Biochemist: A loop tyrosine beside two acidic residues is the landmark of this site on small nuclear ribonucleoprotein E from Cryptosporidium. The binder is an antibody Fv, numbered sequentially along each chain.

The target sequence: MSSQTKRKTQKMMLQPINQIFHLFTSKQKVQIWLYDHKDLVLEGVIQGFDEYMNIVLDQASEVYTKKEVRKETSVGKLLLRGENISLICECK

The starting design: VH: EVQLVQSGAEVKKPGASVKVSCKASGYTFAYRHTHWVRQAPGQGLEWIGGINPLFDFPIYRRKFQGRVTMTADTSTSTVYMELSSLRSEDTAVYYCARRESYSFEYWGQGTLVTVSS VL: DVQVTQSPSSLSASVGDRVTITCRSSQSFYTYYAGDFFSWYLHKPGKAPQLLIYEASNRASGVPDRFSGSGSGTDFTLTISSLQPEDFATYYCMQSFVSVETFGQGTKVEIK

Predicted starting complex, target first:
């Protein structure tokens, strides 16, 4: 079966990029929420990012929080596709 | 019709600096990262670094940290890469490329830099 | 640092041969979307590199269907199903980690 695969092109998101640059330069720990993983929060320090909101986190953790229970798993360095990120904010 | 047009070949002596330009057209320059890749004779492709022109924010491969400076001029849609303290092993063809997500589809024609002792 | 080990470093082949080139990443990054970060390039002396495969398995525009990419995790393969005269070149894989790009060492494909 022959399939025509179109080149996948990410869209640039200017307003979130300004926030990411600020968080990157301030070296603050961030929380990142994902569209497809509602009970999972990623925490870490932004080590790099690009114009498509792809992000490298250092000192990263997976944090599963359900009301009063928090489970945290350290994963070290973590690479995220920008298209899967729903929210980025300071960890505080 | 994305195009990246680089400055011409350079011949330099050891210890000097070289500045290579890469003029972009066919897209919104400020919104795209431009990267630099080189190939020395008989060697493979080597990534040098890239620059985010929106924030004038470069990231360099650690090997080149301290010797390379990348800058962008949004008024002319041009990226510059300057490599200082040249050595004979810096003889290479230098390419600029526009990053497209995780790959490089658009490349400049290359600039030969020759460092002769 | 991520290291990308490409093999073989060179090979000799005849027109019509099936050619397979592999890359293995030392990948130290945790990721939820494997495969997106890997691409393949063709390079001939005097010309700019040409993108062949992006996101591990997708052919770039204008690339003939004799070129295919596969793999996941840390192991990736470029296959040329029937080598043509214009395919004698050096091939590179590349793994991207957003702020760092790493090329394999290259595979020179020579005419037998």
């Amino acid at each position: 079966m022959s399939s025509q695969t179109k080149r996948k092109t990410q869209k640039m998101m200017l307003q979130p990029i300004n926030q990411i640059f600020h968080l990157f330069t301030s070296k603050q720990k961030v929380q990142i929420w994902l569209y497809d993983h509602k009970d999972l929060v990623l925490e870490g320090v932004i080590q790099g990012f690009d114009e498509y909101m792809n992000i490298v986190l250092d000192q990263a953790s997976e944090v599963y929080t359900k009301k009063e229970v928090r489970k945290e798993t350290s994963v070290g360095k973590l690479l995220l596709r920008g298209e899967n990120i729903s929210l980025i904010c300071e960890c505080k | 019709e994305v195009q990246l047009v680089q400055s011409g070949a350079e011949v330099k002596k050891p210890g000097a600096s070289v500045k290579v330009s890469c003029k972009a057209s066919g897209y919104t320059f400020a919104y795209r990262h431009t990267h630099w890749v080189r190939q020395a004779p008989g060697q493979g492709l080597e990534w040098i670094g890239g620059i985010n022109p929106l924030f004038d924010f470069p990231i360099y491969r650690r090997k080149f940290q301290g010797r390379v400076t990348m800058t962008a001029d949004t008024s002319t849609s041009t990226v510059y890469m300057e490599l200082s303290s040249l050595r004979s092993e810096d003889t290479a063809v230098y390419y600029c490329a526009r990053r497209e997500s995780y790959s490089f589809e658009y490349w400049g024609q290359g600039t030969l830099v020759t460092v002769s002792s | 640092d991520v290291q990308v080990t490409q093999s073989p470093s060179s090979l000799s082949a005849s027109v019509g041969d099936r050619v397979t080139i592999t890359c293995r990443s030392s990948q130290s990054f945790y990721t939820y979307y494997a495969g997106d970060f890997f691409s393949w390039y063709l390079h001939k002396p005097g010309k700019a590199p040409q993108l062949l495969i992006y996101e591990a398995s997708n052919r770039a525009s204008g690339v003939p269907d004799r070129f295919s990419g596969s793999g996941s995790g840390t192991d990736f393969t470029l296959t040329i199903s029937s080598l043509q005269p214009e395919d004698f070149a050096t091939y590179y894989c590349m793994q991207s980690f957003v702020s760092v790009e790493t090329f394999g060492q290259g595979t020179k494909v020579e005419i037998k």

Structural biologist: Every structure and binding verdict here comes from computation, with nothing measured. Each mutant is made from the running best and ranked against it, and only improvements are carried forward.

Biochemist: Take heavy-chain p.Asn52Phe, in CDR-H2. The starting design has no reliable pose, so the asparagine's contacts are unknown. Is the mutant predicted to bind less or more avidly?

Structural biologist: More avidly, and it becomes the running best. The phenylalanine rests against target Phe49 and Glu51. Its ring probably offers that aromatic patch a broad nonpolar surface that a small amide cannot.

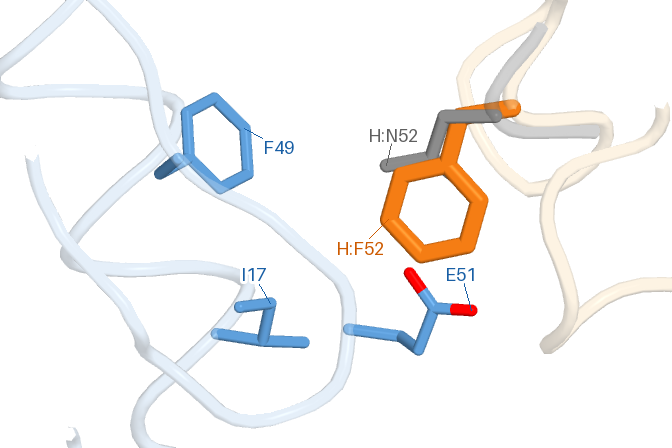
Heavy-chain p.Asn52Phe, with the old side chain in gray, the new one in orange, and target Ile17, Phe49 and Glu51 in blue. In every panel, a dashed line is a polar contact in that particular model; the discussion ignores those that don't recur across predictions.

Biochemist: In CDR-H1, heavy-chain His33 lies against target Asp50 and Glu51, hydrogen-bonding to Glu51 through both side chain and backbone. What affinity change is expected for p.His33Ile?

Structural biologist: A large increase, so it is carried forward. Isoleucine keeps the packing and backbone bond but gives up the side-chain bond, while light-chain Tyr32 gains contact with target Leu78. Shape may matter more here than polarity, although the contacts hardly explain so large a gain.

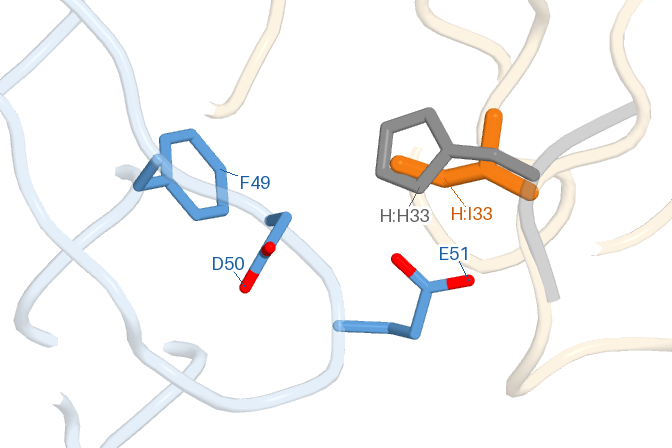
Heavy-chain p.His33Ile with target Phe49, Asp50 and Glu51.

Biochemist: Light-chain Phe97, in CDR-L3, only grazes target Val56. Is p.Phe97Ile likely to strengthen binding?

Structural biologist: No, it is predicted to be neutral. Isoleucine brushes the same valine, suggesting that the ring adds little at this edge.

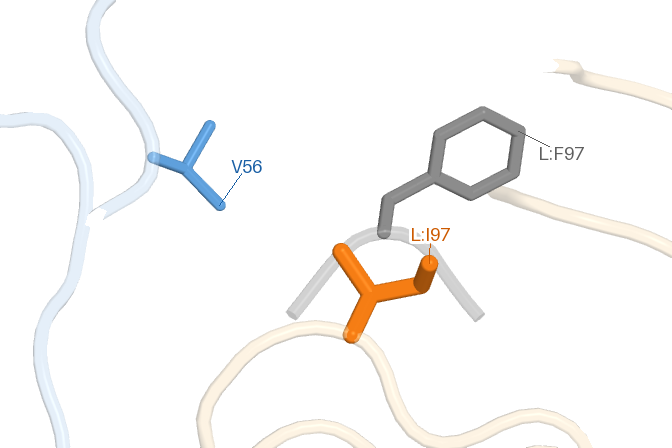
Light-chain p.Phe97Ile beside target Val56.

Biochemist: Heavy-chain Phe57, in CDR-H2, sits against target Phe21 and Phe24. True or false: p.Phe57Met strengthens predicted binding.

Structural biologist: False; it is essentially unchanged, so phenylalanine stays. Methionine keeps both partners and also reaches target Phe49. A flexible hydrophobic chain apparently serves this aromatic cluster as well as a ring does.

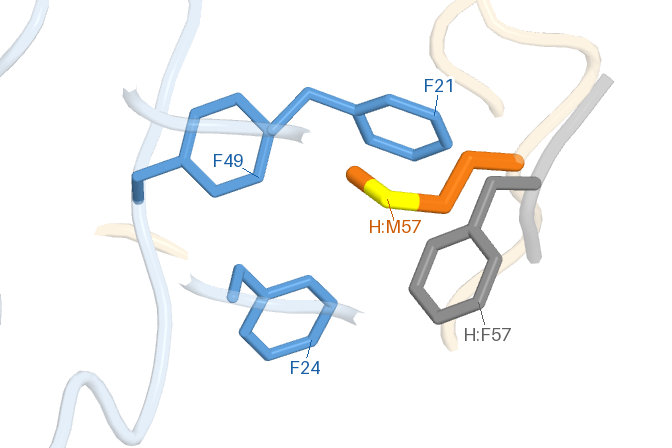
Heavy-chain p.Phe57Met with target Phe21, Phe24 and Phe49.

Biochemist: Light-chain Ala34, in CDR-L1, makes glancing contact with target Arg81. Suppose I claim that p.Ala34Gly and the running best bind about equally.

Structural biologist: The predictions agree. Glycine still skims Arg81, and light-chain Tyr33 picks up target His37. The alanine's methyl group seems dispensable.

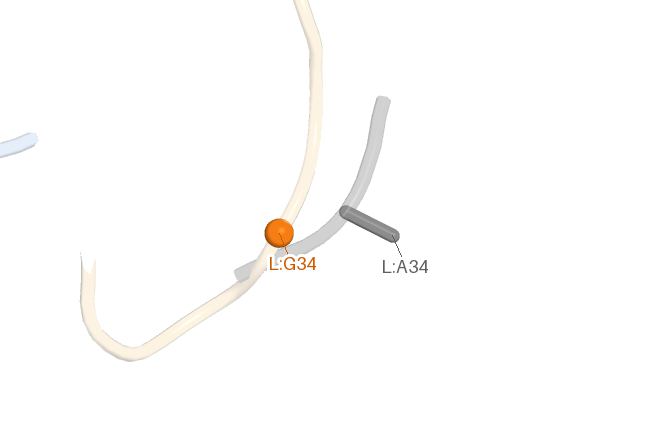
Light-chain p.Ala34Gly, with no target residue close enough to draw.

Biochemist: In the same loop, light-chain Tyr30 touches target Glu62, Val75 and Leu78, hydrogen-bonds to Glu62, and pairs backbone to backbone with Lys77 and Leu79. Would p.Tyr30Ile bind less well?

Structural biologist: No, about as well, as modelled. Isoleucine retains only the Leu78 contact and the Leu79 backbone bond. Light-chain Thr31 loses its bond to the Leu79 backbone, and light-chain Tyr32 leaves target Leu34 and Leu80. However, light-chain Tyr33 gains target Leu34, His37 and Leu40, so the loop may compensate by rearranging.

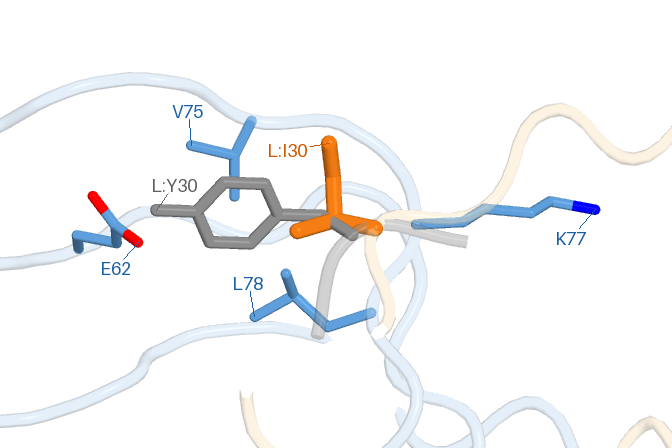
Light-chain p.Tyr30Ile with target Glu62, Val75, Lys77 and Leu78.

Biochemist: Heavy-chain Phe55, in CDR-H2, nestles among target Ile17, Asn18, Phe21 and Phe49. Does p.Phe55Asp bind less or more avidly?

Structural biologist: Far less avidly, by prediction, and it is dropped. Aspartate reaches only Phe21. It probably pays twice, leaving a largely hydrophobic patch uncovered and placing a charge where water cannot easily surround it.

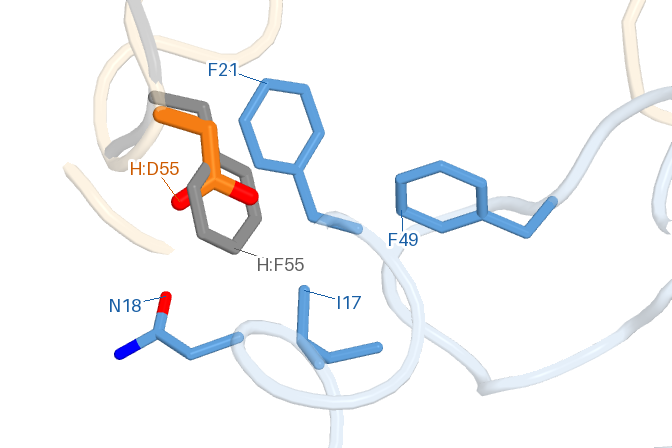
Heavy-chain p.Phe55Asp with target Ile17, Asn18, Phe21 and Phe49.

Biochemist: Heavy-chain Arg32, in CDR-H1, lightly contacts target Glu51 and Tyr52. What is the expected affinity change for p.Arg32Leu?

Structural biologist: None to speak of. Leucine settles against Glu51. Despite the nearby acid, the arginine forms no salt bridge, which may be why its charge is not missed.

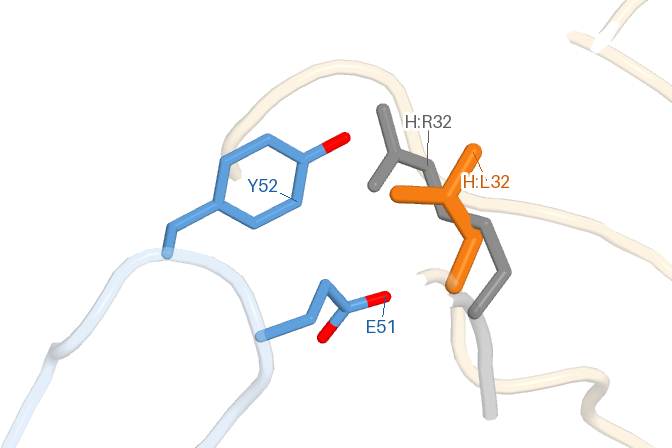
Heavy-chain p.Arg32Leu near target Glu51 and Tyr52.

Biochemist: In CDR-H3, heavy-chain Glu100 just reaches target Tyr52. Is p.Glu100Ile likely to tighten binding?

Structural biologist: No, the computed effect is neutral. Isoleucine's contact with Tyr52 is just as faint. Added hydrophobicity presumably earns little unless the side chain buries some surface.

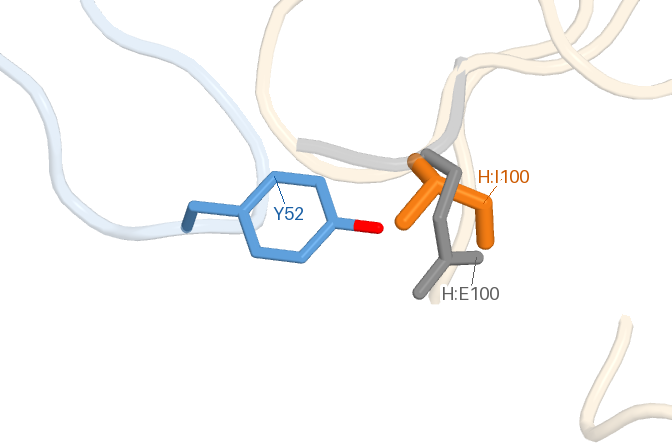
Heavy-chain p.Glu100Ile near target Tyr52.

Biochemist: Light-chain Tyr32, in CDR-L1, lies among target Leu34, Leu40, Leu42, Leu78 and Leu80 and hydrogen-bonds to Glu62. True or false: p.Tyr32Arg strengthens binding.

Structural biologist: True, predicted binding improves, and this becomes the running best. The arginine itself scarcely meets Glu62. Light-chain Tyr33 gains target Leu34 and now occupies the leucine patch, heavy-chain Tyr102 gains target Tyr52, and light-chain Thr31 trades its hydrogen bond to target Leu79 for packing. The benefit therefore looks indirect, perhaps from neighbors seating better.

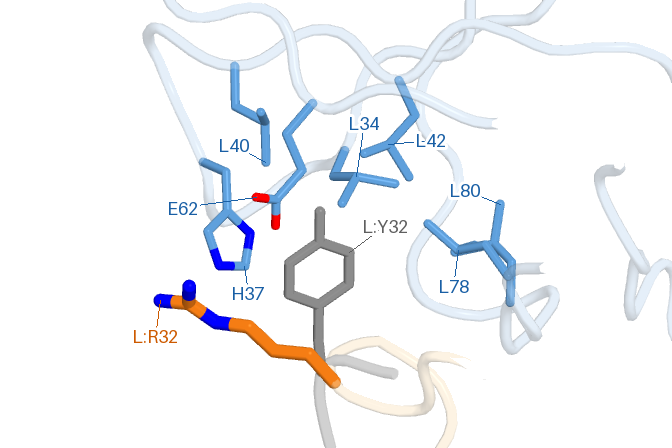
Light-chain p.Tyr32Arg with target Leu34, His37, Leu40, Leu42, Glu62, Leu78 and Leu80.

Biochemist: Light-chain Val98, in CDR-L3, contacts target Phe49, Asp50, Asn54, Ile55, Val56 and Leu79. My claim is that p.Val98Tyr and the running best bind about equally. True or false?

Structural biologist: True, in the predictions. Tyrosine loses Phe49, adds target Leu80 and keeps the rest. The site seems to accommodate a larger side chain without rewarding it.

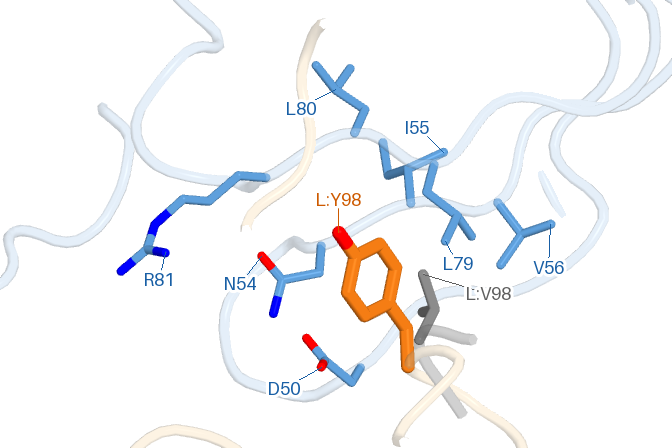
Light-chain p.Val98Tyr with target Asp50, Asn54, Ile55, Val56, Leu79, Leu80 and Arg81.

Biochemist: Heavy-chain Phe57 still touches target Phe21 and Phe24. With light-chain Arg32 now in place, would heavy-chain p.Phe57Met bind less well?

Structural biologist: No, it is expected to bind about as well. Methionine again holds both rings and adds target Phe49, so the tolerance appears in both backgrounds.

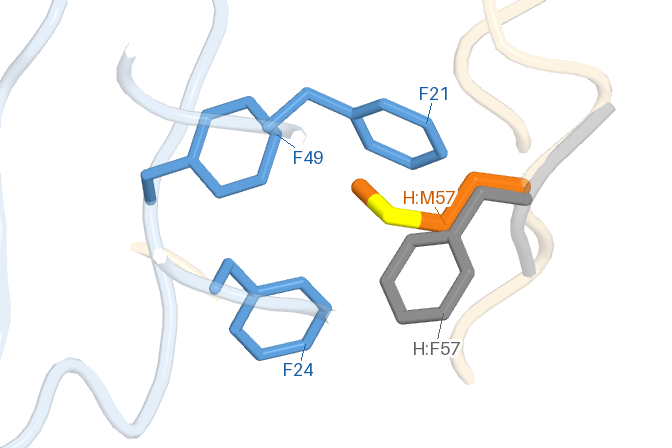
Heavy-chain p.Phe57Met beside target Phe21, Phe24 and Phe49.

Biochemist: Heavy-chain Gly26, in CDR-H1, has no consistent contact with the target. Can you tell me whether p.Gly26Arg binds less or more avidly?

Structural biologist: Equally avidly, as computed. Arginine finds no lasting partner either, though heavy-chain Tyr102 gains target Asn54. The position probably lies outside the interface.

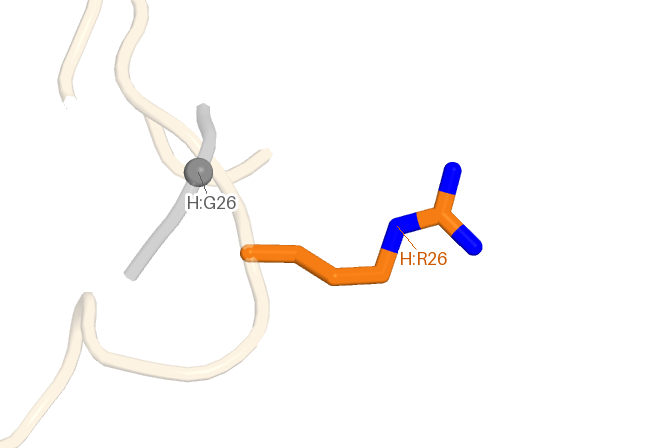
Heavy-chain p.Gly26Arg, with the old binder laid onto the new pose and no target residue close enough to draw.

Biochemist: Light-chain Tyr30 still contacts target Glu62, Val75 and Leu78, with its bond to Glu62 and backbone pairing to Lys77 and Leu79. What affinity change is expected for p.Tyr30Leu?

Structural biologist: A decrease, so tyrosine stays. Leucine merely brushes Leu79, and the backbone pairing disappears. Light-chain Phe29 and Thr31 lose target Val56 and Leu79 respectively, and heavy-chain Leu54 loses target Leu14, although light-chain Asp36 gains packing and a salt bridge with target Arg81. Isoleucine keeps part of the pairing, perhaps because beta-branching favors an extended backbone. That mutant has light-chain Tyr32, however, so the background could also matter.

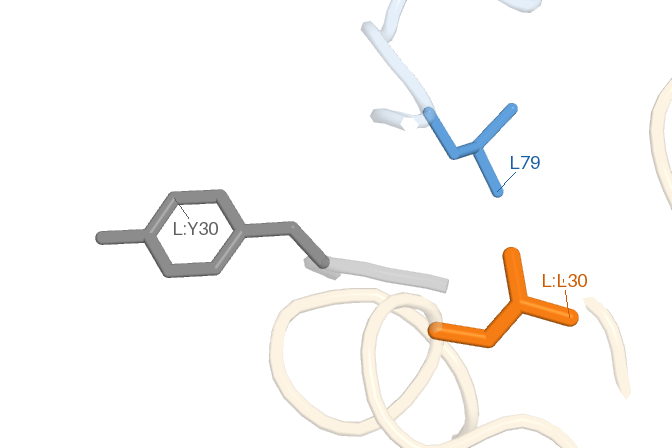
Light-chain p.Tyr30Leu near target Leu79, with the old binder laid onto the new pose.

Biochemist: In the running best, light-chain Asp36 of CDR-L1 hardly reaches target Arg81. Is p.Asp36Tyr likely to strengthen binding?

Structural biologist: No, it is predicted to weaken it. The ring lies against Arg81, and light-chain Thr31 regains its bond to the target Leu79 backbone. But light-chain Tyr33, while gaining target Asn84, loses Leu34, His37 and Leu40. That lost packing plausibly outweighs the gains, and removing a negative charge near Arg81 may add to the cost.

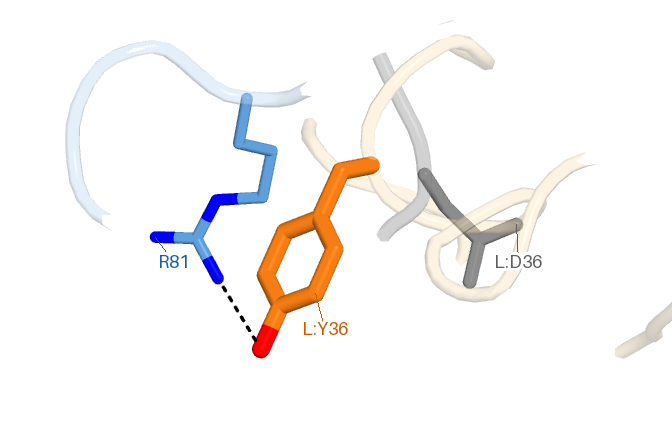
Light-chain p.Asp36Tyr beside target Arg81.

Biochemist: Light-chain Glu55, in CDR-L2, forms a salt bridge with target Arg81. True or false: p.Glu55Asp strengthens binding.

Structural biologist: False; modelled binding is essentially unchanged. Aspartate preserves the bridge, and heavy-chain Tyr102 gains target Asn54. The long, flexible arginine can presumably meet either acid.

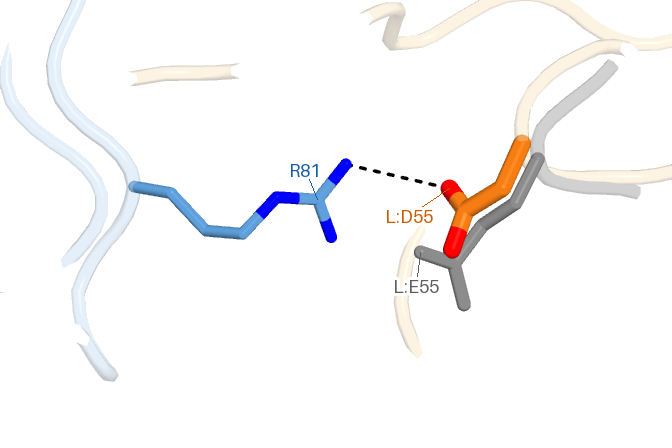
Light-chain p.Glu55Asp with target Arg81.

Biochemist: Heavy-chain Arg98, at the base of CDR-H3, has no stable target partner. Is it true that p.Arg98Asp and the running best bind about equally?

Structural biologist: Yes, about equally in the predictions. Aspartate also lacks a stable partner, and heavy-chain Tyr102 again picks up target Asn54. Even charge reversal seems to matter little at a position that does not engage the target.

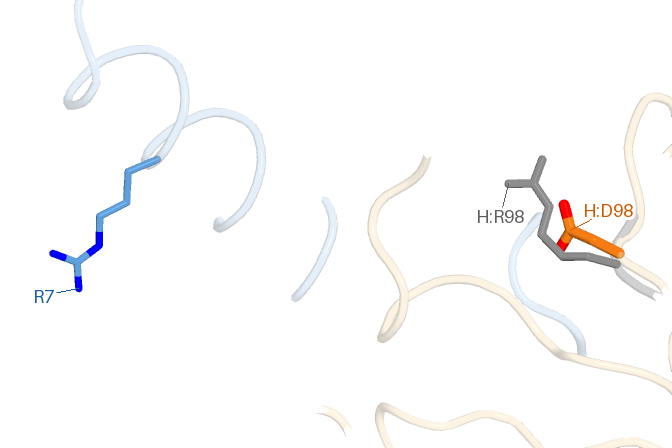
Heavy-chain p.Arg98Asp with target Arg7.

Biochemist: Heavy-chain Tyr102, in CDR-H3, leans on target Tyr52 and hydrogen-bonds to Arg81. Would p.Tyr102Lys bind less well than the running best?

Structural biologist: Yes, less well, as predicted. Lysine loses Tyr52 and the hydrogen bond, and presses its positive charge close to Arg81. Heavy-chain Tyr31 also loses target Leu14, and light-chain Val98 loses target Ile55. Repulsion and lost aromatic packing probably both contribute.

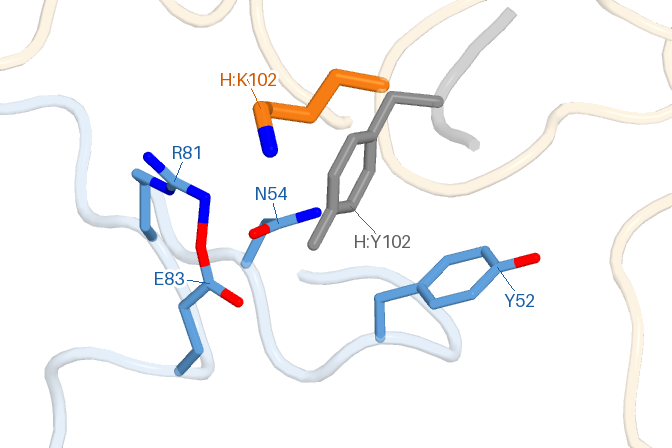
Heavy-chain p.Tyr102Lys with target Tyr52, Asn54, Arg81 and Glu83.

Biochemist: Which design ranks highest overall?

Structural biologist: The one combining heavy-chain p.His33Ile/p.Asn52Phe with light-chain p.Tyr32Arg. Its predicted binding is far better than the starting design's, and its interface is modelled with confidence.

Its sequence: VH: EVQLVQSGAEVKKPGASVKVSCKASGYTFAYRITHWVRQAPGQGLEWIGGIFPLFDFPIYRRKFQGRVTMTADTSTSTVYMELSSLRSEDTAVYYCARRESYSFEYWGQGTLVTVSS VL: DVQVTQSPSSLSASVGDRVTITCRSSQSFYTRYAGDFFSWYLHKPGKAPQLLIYEASNRASGVPDRFSGSGSGTDFTLTISSLQPEDFATYYCMQSFVSVETFGQGTKVEIK

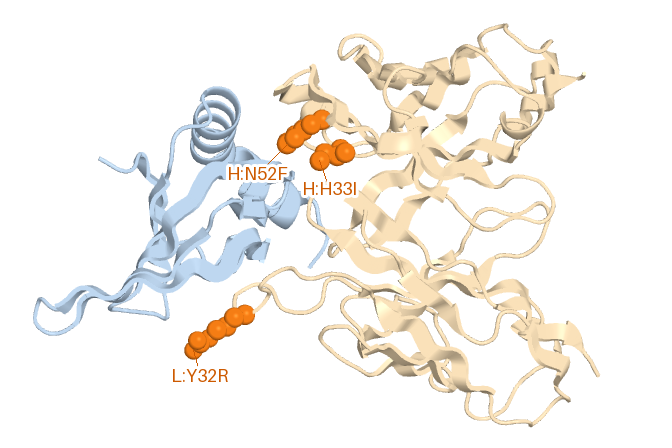
The whole final complex, with the target in pale blue, the binder in pale orange and the side chains that differ from the start as orange spheres.

Biochemist: So what does this target want from a binder?

Structural biologist: The predictions favor hydrophobic cover over target Ile17, Phe21, Phe24 and Phe49, supplied by heavy-chain Phe52, Phe55 and either phenylalanine or methionine at 57. Beside target Asp50 and Glu51, they prefer isoleucine to histidine at heavy-chain 33, while heavy-chain Arg99 supplies salt bridges that no mutant tests. Target Tyr52 and Arg81 suit heavy-chain Tyr102, with either acid at light-chain 55 pairing with the arginine.

On the light-chain side, they favor Tyr30 pairing its backbone with target Lys77 and Leu79, Tyr33 on the target's leucine patch, and arginine over tyrosine at 32. Valine is enough at light-chain 98, over the target strands around Val56.

They argue against aspartate at heavy-chain 55, a positive charge facing target Arg81, and CDR-L1 mutations that undo the backbone pairing or pull Tyr33 off the leucines. Extra contacts alone do not promise better predicted binding, so judge each mutation by what its neighbors gain and lose as well.